A binder for this site on the DUF559 domain-containing protein from Alphaproteobacteria must satisfy a mixed surface. Phenylalanines and isoleucines offer hydrophobic contact, a short strand and its neighboring loops expose backbone for hydrogen bonding, and arginines and a lysine add positive charge.

The target sequence is: MGDWLKQRAKEMRHEPVLYERRLWKLLRDRRLGGLKFRRQFTIGRYIVDFICFRHRLIVEADGPQHEDRAQDAARDKWLTEQGFRVLRFPNQQIENRRDEVIATILAAAEAKVTRD

The starting binder, a nanobody, is: DVQLVESGGGLVQPGGSLRLSCAASGRPVSSLSMGWFRQAPGKAREFVVAIQRNGVTIDAVSLEGRFTISRDNAKNTVYLQINSLRPEDTAVYYCASNTEGDFFDPDEADEYNYWGQGTLVTVSS

Residues are numbered sequentially along each chain, without an antibody numbering scheme. All structures and binding effects described here are computed, not measured.

In the starting model, binder residues 57, 59 and 61 make backbone hydrogen bonds with the target's Gly44, Thr42 and Gln40. The binder's Phe47, Ile58 and Val61 gather around target Phe41, while acidic side chains of CDR3, the third binding loop, pair with target Lys36, Arg38 and Arg54. Each variant is compared with the working design, the best found up to that point.

Were the binder to take on valine in place of Phe103 and leucine in place of Glu108, the predicted result would be a large loss of binding. Phe103 only grazes target Arg56, whereas Glu108 forms a salt bridge with target Lys36 that leucine cannot make. The variant has no reliable pose, and the two effects cannot be separated.

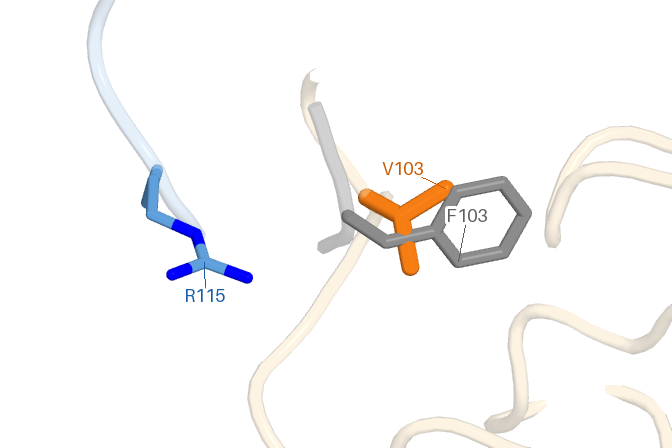
Valine in place of Phe103, with target Arg115; in the close-ups, old side chains are gray, new ones orange and target residues blue. Throughout, dashed lines are the polar contacts of just the one model drawn; the text follows the consensus of the predictions, so the two can differ.

The expectation is that tyrosine in place of Phe103 weakens binding greatly. Only a hydroxyl is added, to a ring that scarcely reaches target Arg56, yet the model no longer places the binder with confidence. So slight a contact does not explain the loss.

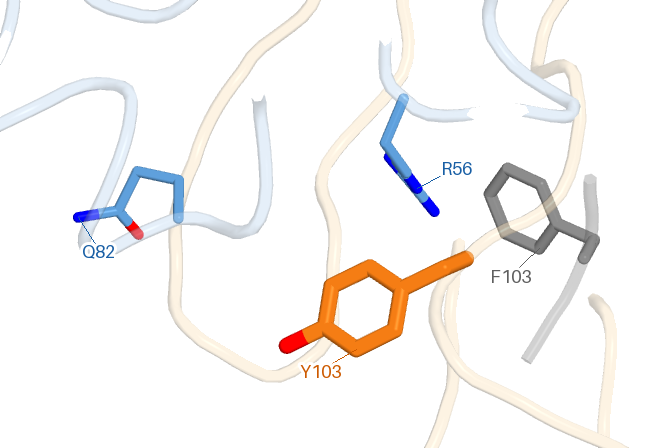
Tyrosine in place of Phe103, overlaid on the earlier pose, with target Arg56 and Gln82.

When isoleucine is put in place of Asn54 and serine in place of Thr57, predicted affinity falls sharply. In CDR2, Asn54 brushes target Gln82, and Thr57 binds target Gly44 through backbone atoms that serine also has. No dependable pose emerges, and the old contacts single out neither substitution.

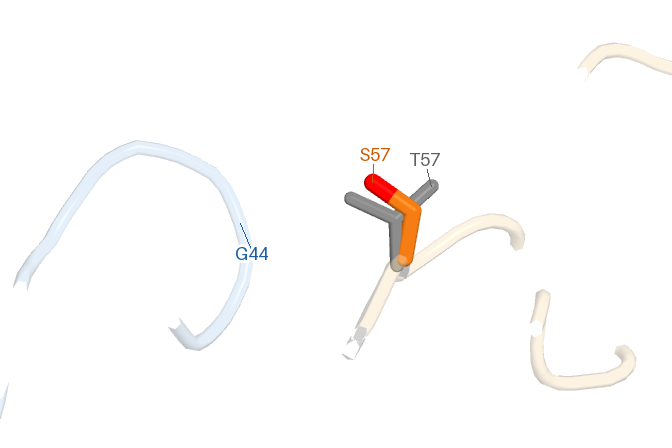
Serine in place of Thr57, overlaid on the earlier pose, with target Gly44.

With asparagine in place of Phe103 and isoleucine in place of Asp107, modelled binding is better. Asn103 lies only lightly against target Arg54 and Arg56. Position 107 trades a salt bridge with target Arg38 for packing against Arg38, Phe41 and Phe53. Elsewhere, binder Ala60 gains contact with Phe41 and binder Asp105 with Phe53, while Ile58 leaves Phe41 and the Glu108 bridge to Lys36 disappears. Covering the aromatic rings plausibly outweighs the lost ion pairs, though neither substitution is tested alone. Both enter the working design.

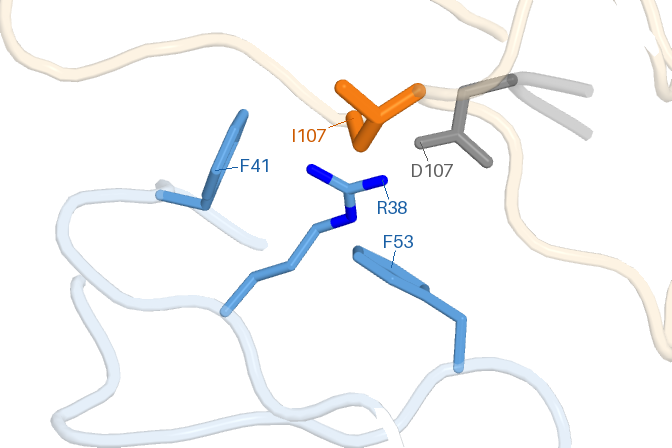
Isoleucine in place of Asp107, with target Arg38, Phe41 and Phe53.

Next to the working design, the variant with glutamate in place of Pro106 is predicted to bind far worse. Proline rests on target Phe53, and the variant yields no trustworthy pose. A carboxylate against that ring would probably shed water without finding a charged partner, however basic the surroundings.

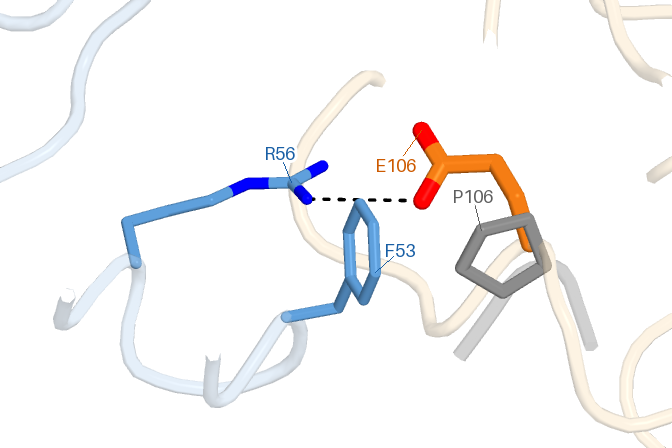
Glutamate in place of Pro106, with target Phe53 and Arg56.

Were tryptophan to stand in place of Thr57, the computed result would be a loss of binding. The backbone bond to target Gly44 survives, the new residue packs against that glycine, and binder Asp59 gains a hydrogen bond to target Thr42. These gains do not explain the decline, although the bulky ring may carry a steric cost.

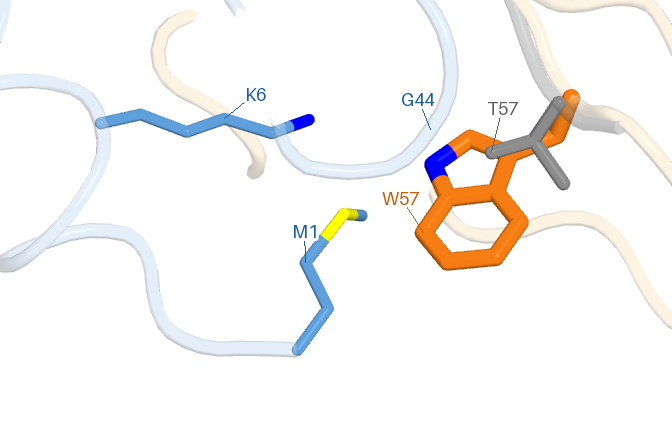
Tryptophan in place of Thr57, with target Met1, Lys6 and Gly44.

The prediction is that asparagine in place of Asp59 strengthens binding. Both residues make the same backbone hydrogen bond with target Thr42, so the contacts reveal no cause. A neutral amide may be cheaper to withdraw from water than a carboxylate with no salt bridge. Asn59 is carried forward.

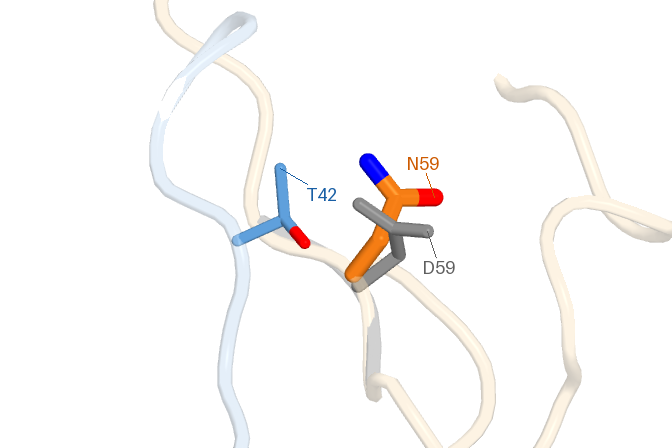
Asparagine in place of Asp59, with target Thr42.

When valine goes in place of Pro106, predicted affinity rises. Valine packs on target Phe53 as proline does; binder Asn103 now settles against target Arg56, and binder Asp105 withdraws from Phe53. Taken with the glutamate variant, this suggests that the position needs a compact nonpolar side chain but not proline's rigid ring. Val106 joins the working design.

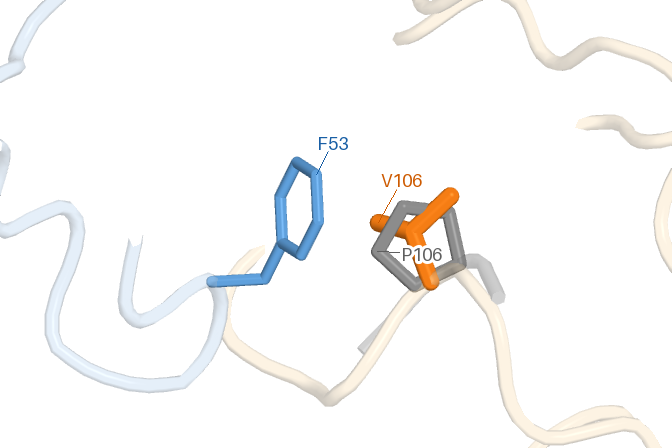
Valine in place of Pro106, with target Phe53.

With proline in place of Val56 and aspartate in place of Glu111, modelled binding is much worse. Val56 leans on Trp78 and Gln82 in a target helix, and Glu111 pairs with target Arg54. The variant finds no credible pose. Proline could distort the backbone just before the paired stretch, or the shorter acid could fall short of the arginine.

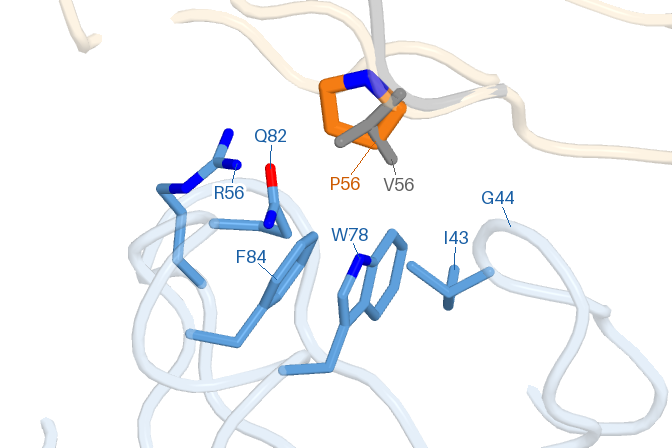
Proline in place of Val56, overlaid on the earlier pose, with target residues including Trp78 and Gln82.

Compared with the working design, the variant with tyrosine in place of Thr57 and tryptophan in place of Ile58 is expected to bind far more weakly. Thr57 bonds to target Gly44, and Ile58 fits against target Ile43 and Phe53. The new pose is too uncertain to read. Large rings may crowd the paired backbones, but the loss cannot be assigned to either one.

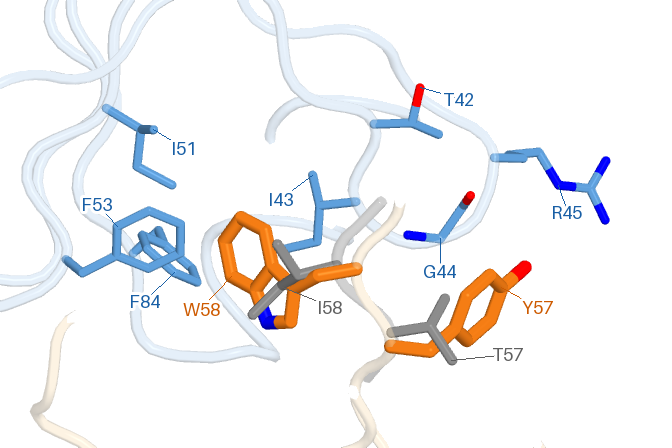
Tyrosine in place of Thr57 and tryptophan in place of Ile58, with target residues including Ile43, Gly44 and Phe53.

Were the binder to carry leucine in place of Gln52, predicted binding would stay about the same. Glutamine's hydrogen bond to target Arg56 gives way to faint contact with Arg56 and Phe84. Binder Asn54 gains a hydrogen bond to the backbone of target Gln82, while Asn103 loses its packing on Arg56. The changes may roughly cancel, and Gln52 stays.

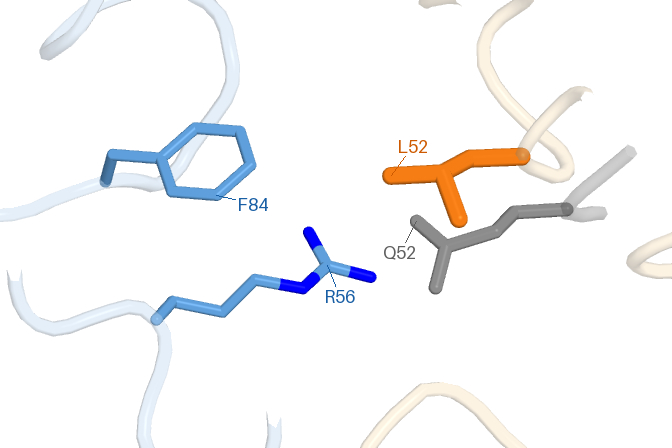
Leucine in place of Gln52, with target Arg56 and Phe84.

The expectation is that leucine in place of Thr57, together with asparagine in place of Asp105, weakens binding severely. Leucine adds bulk where the backbone meets target Gly44, and asparagine removes the charge with which Asp105 bridges to target Arg38. Either could account for the absence of a well-defined pose.

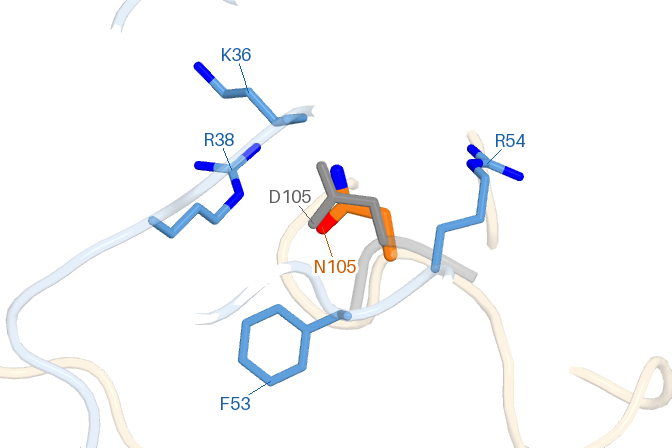
Asparagine in place of Asp105, overlaid on the earlier pose, with target Lys36, Arg38, Phe53 and Arg54.

When alanine is put in place of Thr57, predicted affinity roughly holds. The backbone bond to target Gly44 persists, which suggests that threonine's hydroxyl and branching contribute little. The working design keeps Thr57.

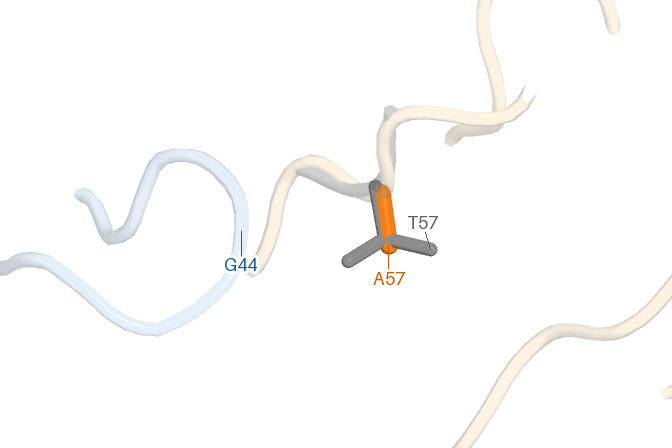
Alanine in place of Thr57, with target Gly44.

With histidine in place of Asn59 and lysine in place of Glu111, computed binding is far worse. Histidine brings a ring to the backbone pairing with target Thr42, and lysine puts a positive charge where glutamate pairs with target Arg54. Repulsion is a reasonable suspect, but no firm pose results and histidine may share the blame.

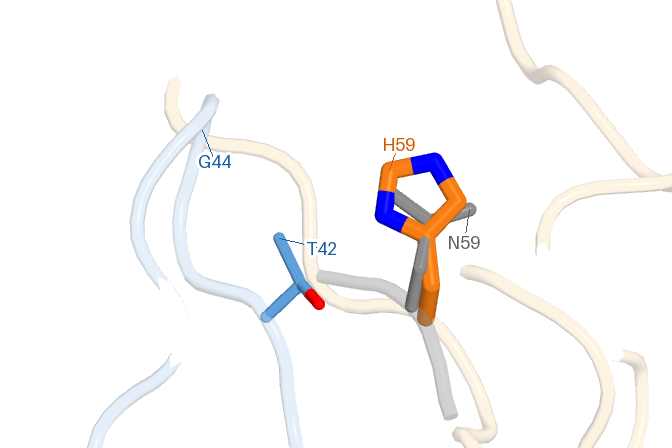
Histidine in place of Asn59, overlaid on the earlier pose, with target Thr42 and Gly44.

Next to the working design, the variant with glutamine in place of Phe104 is predicted to bind much worse. By now Phe104 only skims target Phe53 and Arg54, too little to explain why the pose becomes unreliable. The ring may instead support the shape of CDR3.

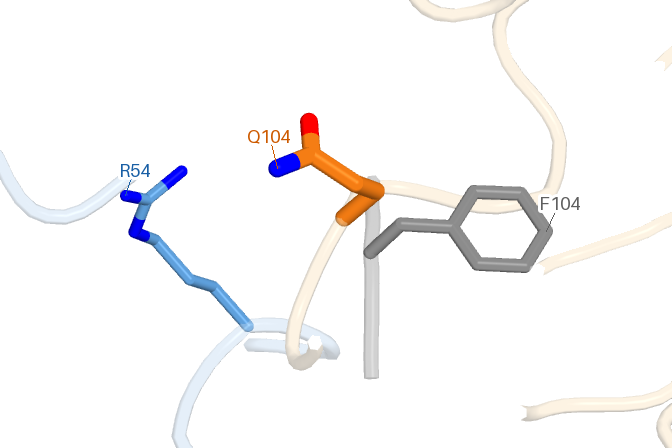
Glutamine in place of Phe104, with target Arg54.

Were glutamine to stand in place of Asn54, the modelled result would be essentially no change in binding. Asparagine's marginal contacts with target Arg56 and Gln82 seem dispensable, since glutamine makes no lasting contact with the target at all. Asn54 is retained.

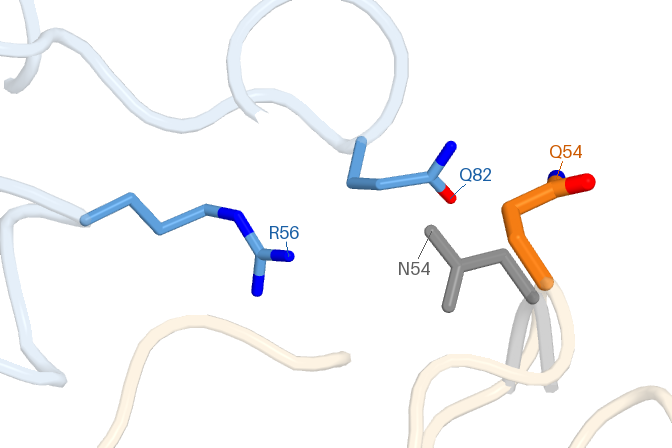
Glutamine in place of Asn54, with target Arg56 and Gln82.

The best design overall carries Asn59, Asn103, Val106 and Ile107. It is predicted to bind far better than the starting nanobody, and its interface is modelled with confidence.

Its sequence is: DVQLVESGGGLVQPGGSLRLSCAASGRPVSSLSMGWFRQAPGKAREFVVAIQRNGVTINAVSLEGRFTISRDNAKNTVYLQINSLRPEDTAVYYCASNTEGDNFDVIEADEYNYWGQGTLVTVSS

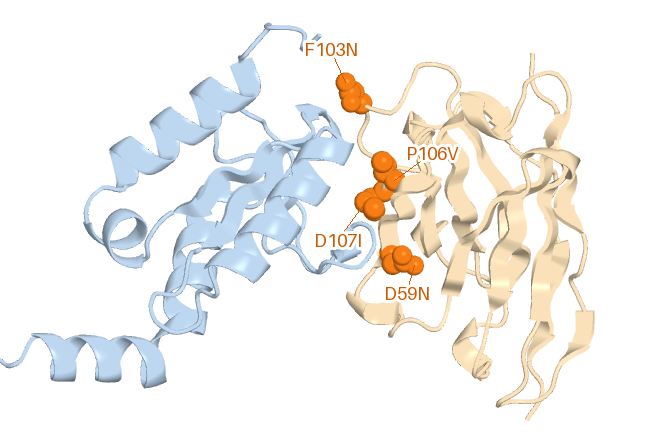
The final complex, with the target pale blue, the binder pale orange and the side chains that differ from the start as orange spheres.

The predictions favor a binder that pairs its backbone with target Gln40, Thr42 and Gly44 through positions 61, 59 and 57. Threonine or alanine suits position 57, and asparagine is preferred to aspartate at 59. Nonpolar side chains cover the adjoining surface: binder Phe47, Ala60 and Val61 on target Phe41, Ile58 on Ile43 and Phe53, Val106 on Phe53, and Ile107 across both phenylalanines. Binder Val56 meets target Trp78 and Gln82.

Around this core, the favored design pairs its Asp105 and Glu108 with target Arg38 and its Glu111 with Arg54, although none of these acids is tested alone. Binder Gln52 and Asn103 meet target Arg56, with leucine an equal alternative at 52. The predictions disfavor glutamate at 106, tryptophan at 57, tyrosine at 103 and glutamine at 104, the last two showing that a residue with little direct contact is not necessarily free to change.